# Substitutions in a minibinder designed against rubrerythrin

The binder covered a helical surface of rubrerythrin from Thermodesulforhabdus norvegica, where a patch of aliphatic and aromatic side chains was bordered by charged residues. All structures were computational models of the two proteins together, and all outcomes were predicted from them rather than measured.

Target sequence: MALRLEENGEAYYRQAAEHARSCGMPQKVADLWKKLAEDEREHRKMFMEMKKSFLQGTDIDIKEKVGSWYIVEAIGNRLFSFDPACAFSASEPKDIIGIARGVEEDSIRFYEFLRKLVDNETVLSIIKRIIDEERGHVEHLDRLLAGL

Starting binder sequence: DRERERREREAAIELARIMIRFKRAVKKEDIEKLLELIREARRWIRRNRDVSKFGRRLGQALLDLIEETYPKFKARRERAAAQ

Computed backbone of the complex, before any changes:
Amino acid sequence: MALRLEENGEAYYRQAAEHARSCGMPQKVADLWKKLAEDEREHRKMFMEMKKSFLQGTDIDIKEKVGSWYIVEAIGNRLFSFDPACAFSASEPKDIIGIARGVEEDSIRFYEFLRKLVDNETVLSIIKRIIDEERGHVEHLDRLLAGL
Amino acid sequence: DRERERREREAAIELARIMIRFKRAVKKEDIEKLLELIREARRWIRRNRDVSKFGRRLGQALLDLIEETYPKFKARRERAAAQ
């Protein structure tokens, strides 16, 4: 099961890109949304890599590892179960950007919580990379807000 | 402020402990522990109303998952006892 956080983030950014085109916004804005969508797709791949690394340990009960990761996915999917189409019903540019920014900040908080639950260095390294990229997304969204 | 950030971190650690104990209770099918964890998660929520909105949502998500799990295990034990 893919984590809804990354799937819904990608879908939201793709819709934002299409919306920017349909409203006649600069191509630069649509391109930024598309870039953010591509980054969220890469984060989905990185999350699957974390799951694979977490489950490959040789000295730990595999049944316990699977159970732990299941709970992480269940919590994450509950937190990020929003429908991107419904969330996109806000039509003002500041509202679209504001929703995206809030989701990015919530994802950072989720991955920081996940850091507390793991001690595998490979998983921690992947989490750090995702957090750094999500912080970069917040910075880009703040630039868009300032340009309004 | 710094005190609010410290409380946020401490609240998150406590919630992680509940999550670990929940995992253990599920593995052991410990129905009494699941009920205890529901009470502990509810207490956590009452004690941590001033943490971030996301922190409160995280606590609620864990409570909902435990509350969803408990009746499934209870029903399974009741069916087994009826055999």

From binder helix 1, A16, M19, F22 and K23 covered the area around target I71 and F113. From helix 3, F54, L58, A61 and L65 covered a strip that included target I75, L79 and F110. Binder K27 and E68 formed salt bridges with target E64 and R78, respectively. Each mutant was made from and compared with the baseline, the best design up to that point.

(1) K23F was predicted to destabilize the complex. K23, on binder helix 1, had rested against target S68 and I71. With a rigid aromatic ring replacing the flexible lysine, the binder could not be placed reliably, so no new contacts could be assigned.

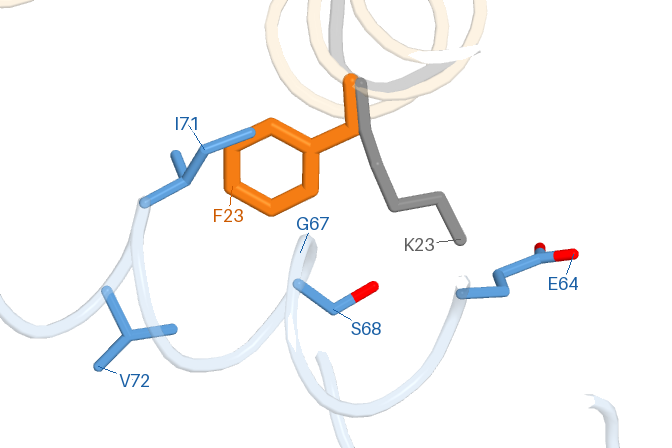
K23F overlaid on the baseline pose near target S68 and I71, with the old side chain gray, the new one orange and target residues blue. Throughout, dashed lines are the polar contacts of just the one model drawn; some don't hold up in repeat predictions, and the text doesn't count them.

(2) L65M+E68D lowered predicted affinity. On helix 3, L65 had touched target I71, A74 and I75, while E68 paired with target R78. The mutant had no dependable binding geometry. The shorter aspartate may have reached the arginine less easily, but its effect was not separable from that of the methionine.

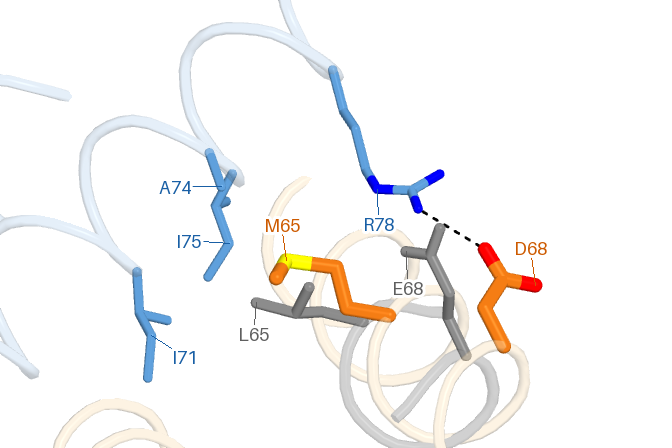
L65M+E68D beside target I71, A74, I75 and R78.

(3) With K23N+E68N, predicted affinity fell. Short, neutral amides replaced the lysine lying on target S68 and I71 and the glutamate paired with target R78. Lost reach and charge were plausible causes, although the model left the binder's position uncertain.

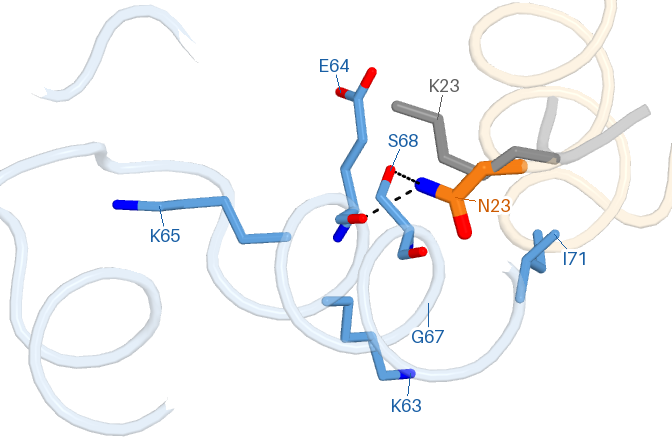
K23N near target E64, S68 and I71.

(4) F54L+L58V decreased predicted affinity. On helix 3, F54 had sat among target L79, F80, D106, R109 and F110, and L58 had met target F113. Both replacements were hydrophobic but smaller and may have underfilled this area; no reliable arrangement emerged to confirm it.

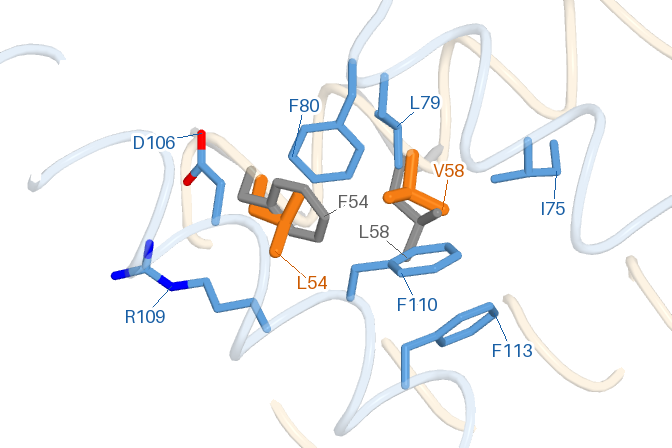
F54L+L58V overlaid on the baseline pose near target L79, F110 and F113.

(5) A61P was predicted to destabilize the complex. A61 had lain against target R78, and the mutant's placement was unresolved. Proline lacks a backbone amide hydrogen and probably disturbed helix 3.

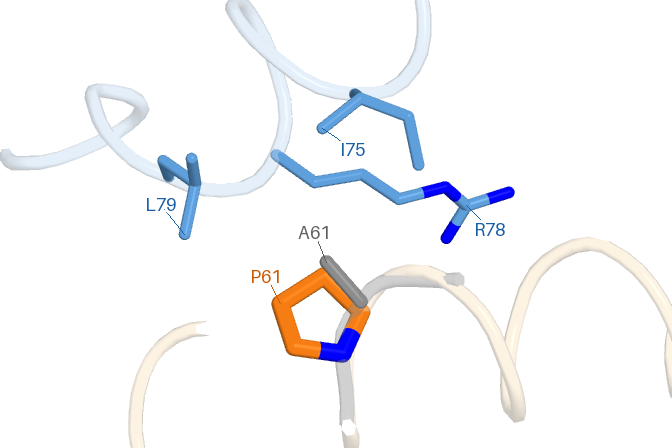
A61P superimposed on the baseline pose beside target I75, R78 and L79.

(6) Predicted affinity fell with L58W+A61W. The original residues had contacted target F113 and R78, respectively. Two tryptophans on adjacent turns of helix 3 may have crowded the interface, though the model was too uncertain to show how.

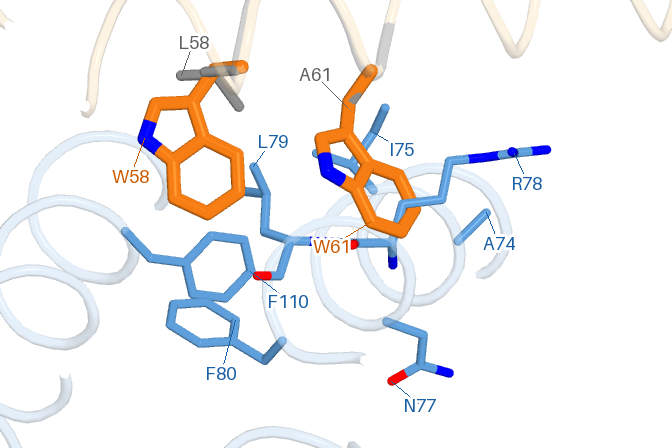
L58W+A61W overlaid on the baseline pose near target I75, R78, L79 and F110.

(7) M19V was predicted to stabilize the complex greatly and was carried into the baseline. M19, on helix 1, had reached target I71, V72, F113 and L117, whereas valine kept only F113 and L117. Binder L65 also lost its contact with target I75. These losses did not explain the gain, but a compact, less flexible side chain may have let the helix seat more easily.

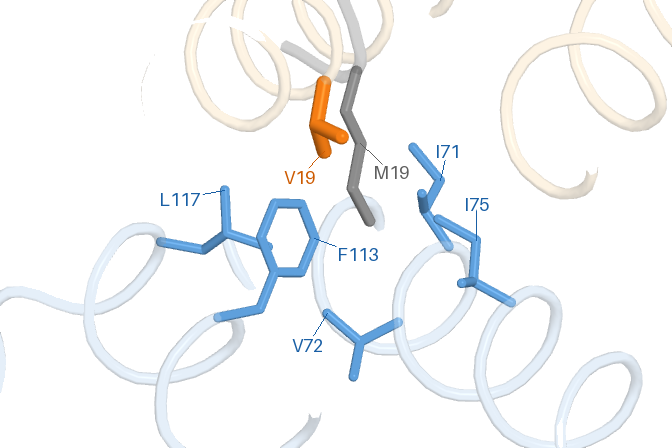
M19V among target I71, V72, F113 and L117.

(8) I13V+L58F sharply decreased predicted affinity. On helix 1, V13 lacked the contact I13 had made with target K116, while F58 kept target F113 and added I75 and L79. Binder K23 gained target G67, but binder A12 and K27 stopped packing against target K116 and E64, respectively. The losses along helix 1 may have outweighed the ring's added contacts.

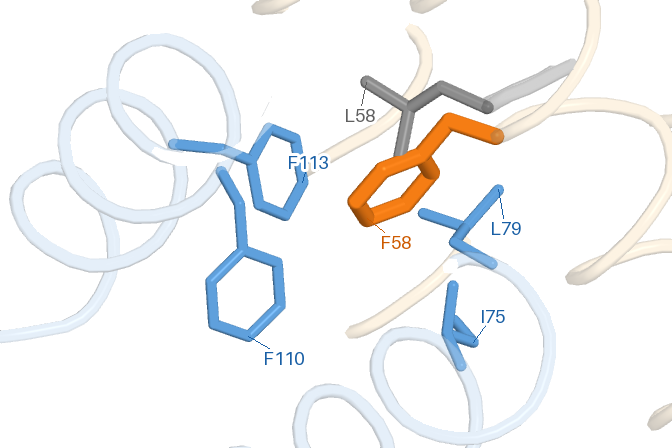
L58F beside target I75, L79, F110 and F113.

(9) K23F, now in the presence of V19, was predicted to destabilize the complex severely. The lysine had again been lying on target S68 and I71, and its replacement again left no trustworthy binding mode to interpret.

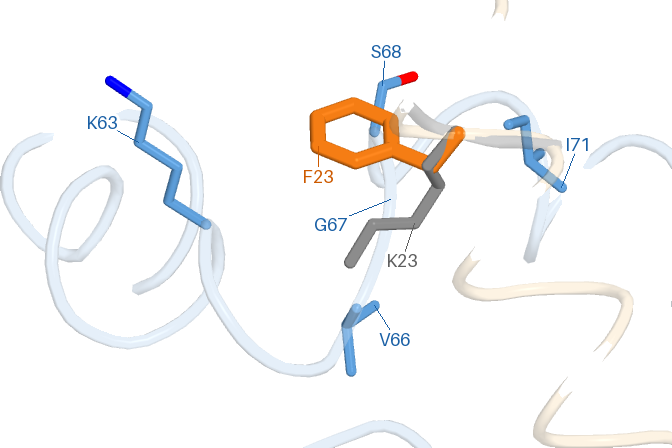
K23F near target G67, S68 and I71.

(10) With L15M+F54Y, predicted affinity fell steeply. L15, on helix 1, had touched target F113, and F54 had occupied the site around target L79 and F110. The mutant could not be positioned with confidence, so either the more flexible methionine or the added hydroxyl could have been responsible.

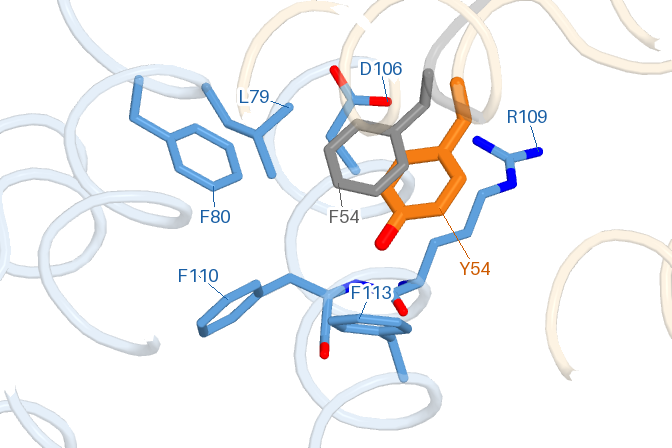
F54Y among target L79, F80, D106, R109 and F110.

(11) A16T+F54Y caused a large decrease in predicted affinity. A16, on helix 1, had packed against target F113, but threonine only grazed F113, K116 and L117, and binder A12 lost target K116. Y54 gained a hydrogen bond to the backbone of target F110 and gave up F80. Both sites may have been poorly suited to a larger, more polar side chain, although neither substitution was tested alone.

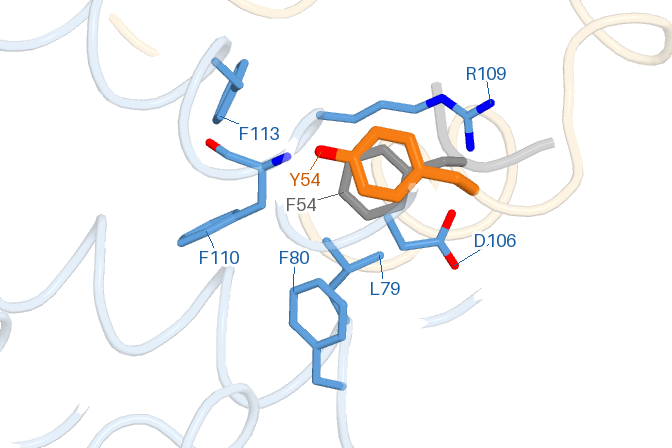
F54Y with target L79, F80, F110 and F113.

(12) L58W alone was predicted to destabilize the complex strongly. Leucine had rested on target F113, whereas the tryptophan mutant found no well-defined position. Together with the valine and phenylalanine mutants, which each carried a second substitution, this suggested a narrow tolerance for size and shape.

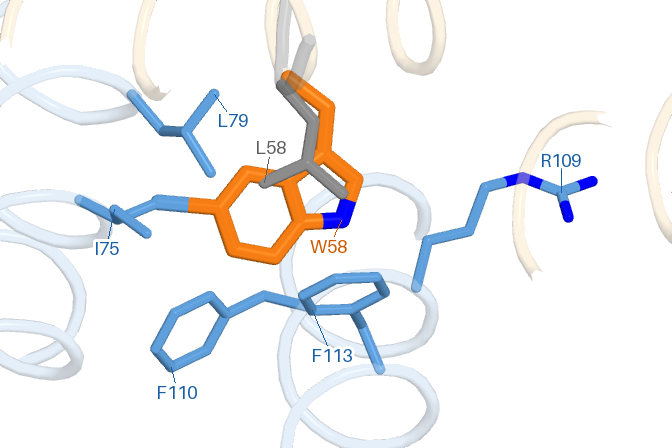
L58W near target I75, L79, F110 and F113.

(13) Predicted affinity fell sharply with A61N. Asparagine retained target R78 and added I75, and binder R57 gained a hydrogen bond to the R78 backbone, while binder A12 lost target K116. Placing a polar amide against hydrophobic I75 may have cost more than the new contacts returned.

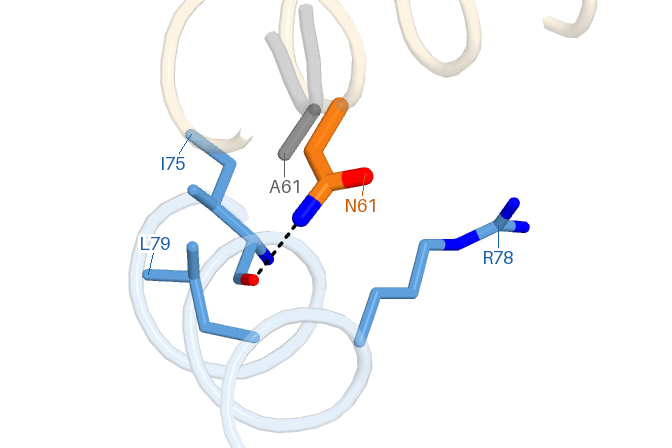
A61N beside target I75, R78 and L79.

(14) E8K decreased predicted affinity. Neither residue at this helix 1 position touched the target consistently, so contacts offered no explanation. The charge reversal may have introduced longer-range repulsion from target R109.

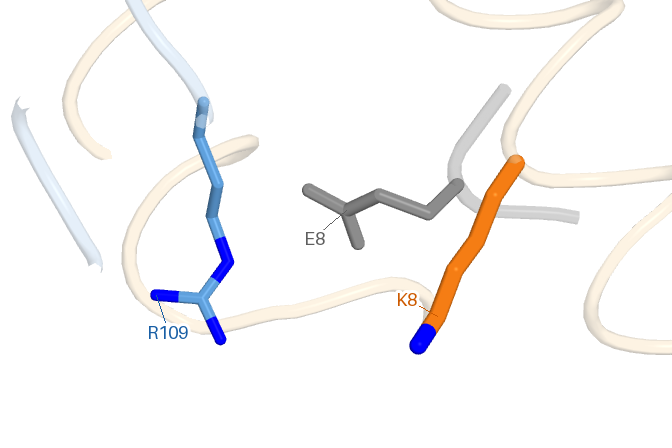
E8K and target R109.

(15) I20K+K27A increased predicted affinity, and both helix 1 substitutions entered the baseline. I20 had only brushed target L117, whereas K20 packed against it and hydrogen-bonded to the backbone of target K116, a role suited to lysine's long aliphatic stem and terminal amine. A27 still touched target E64 but could not form the salt bridge, which was evidently dispensable in this combination.

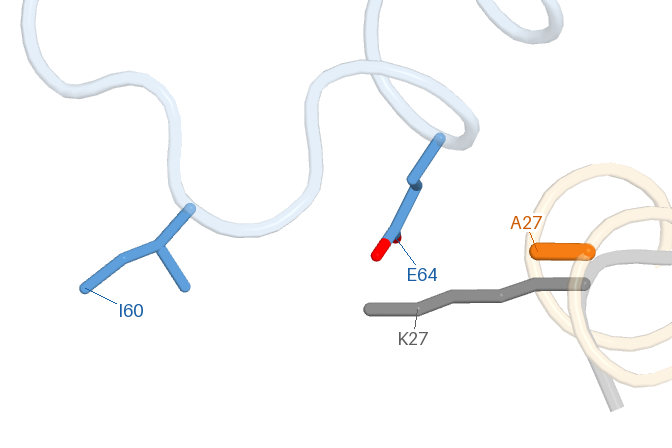
K27A near target I60 and E64.

(16) A61P, made on this baseline, was predicted to destabilize the complex greatly. Proline kept only a marginal contact with target R78, and the binder shifted. On helix 1, A16 lost target F113 and K116, and K20 lost its hydrogen bond, consistent with a distortion in helix 3 spreading across the interface.

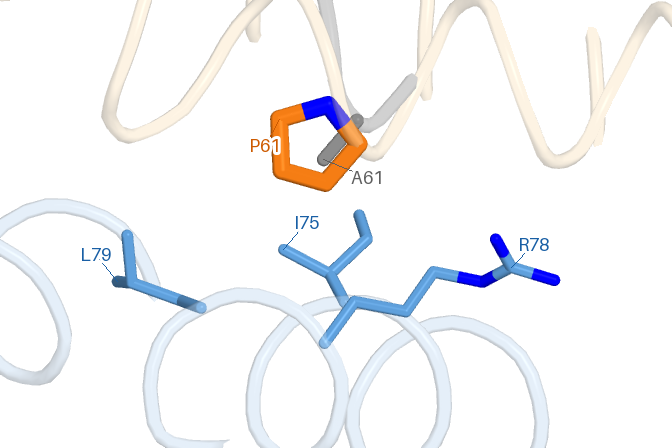
A61P with target I75, R78 and L79.

(17) Predicted affinity rose with K23F+A61I, and the mutant became the baseline. F23 kept target S68 and I71 and added L117, while I61 extended from target R78 onto I75 and L79. Binder L65 gained target I75 and R78, and binder R57 gained a hydrogen bond to the R78 backbone while losing its salt bridge with target D106. Isoleucine plausibly matched this hydrophobic site better than asparagine had. K23F alone had been unfavorable on earlier baselines, but A61I was never tested alone, so the gain could be assigned only to the pair.

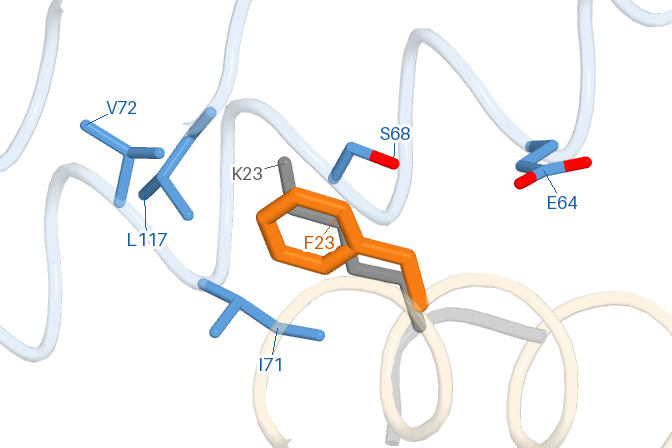
K23F among target S68, I71, V72 and L117.

(18) L15F+F22V produced a large fall in predicted affinity. On helix 1, F15 touched target F113 as leucine had, but binder A16 lost that contact, and V22 scarcely reached target I71, on which F22 had rested. Crowding at one position, a gap at the other, or both may have been the cause.

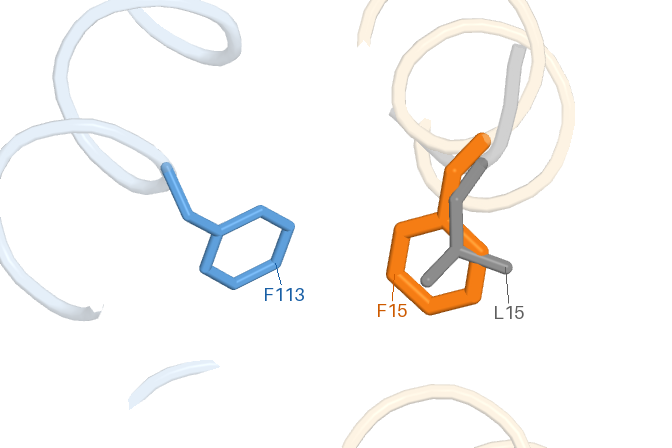
L15F beside target F113.

The best design was mutant 17, which carried M19V+I20K+K23F+K27A+A61I. Its interface was modelled with confidence, and its predicted affinity was far higher than that of the starting binder.

Final binder sequence: DRERERREREAAIELARIVKRFFRAVAKEDIEKLLELIREARRWIRRNRDVSKFGRRLGQILLDLIEETYPKFKARRERAAAQ

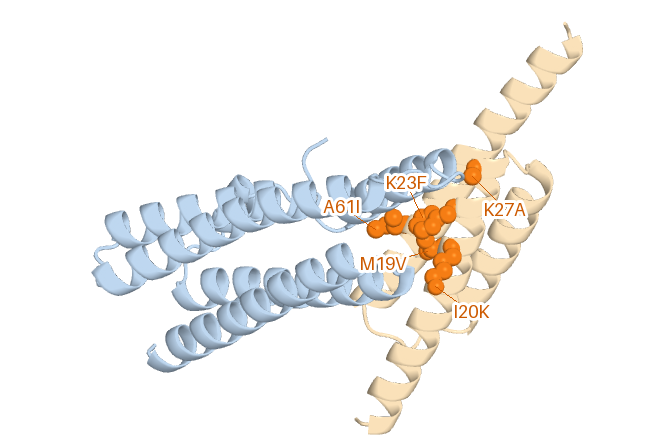
The final complex, with the target pale blue, the binder pale orange and side chains that differ from the start shown as orange spheres.

Overall, the predictions favored two binder helices presenting closely fitted hydrophobic side chains to target I71, I75, L79, F110, F113 and L117. On helix 1, they favored compact valine at position 19, the one substitution that gave a large gain alone, and retention of I13, L15, small A16 and aromatic F22. A lysine at 20 reaching the target K116 backbone was favored together with A27, and phenylalanine at 23 only in the design that also carried I61. On helix 3, the preferred set was phenylalanine at 54 and medium aliphatic residues at 58, 61 and 65, with R57 bonding to the target backbone and E68 pairing with target R78. The predictions disfavored proline or asparagine at 61, tryptophan at 58 and lysine at 8, as well as combinations that shrank positions 22 or 54 or put tyrosine at 54. Added contacts alone were a poor guide, and several large falls in predicted affinity coincided with helix 1 losing contacts with target F113 or K116.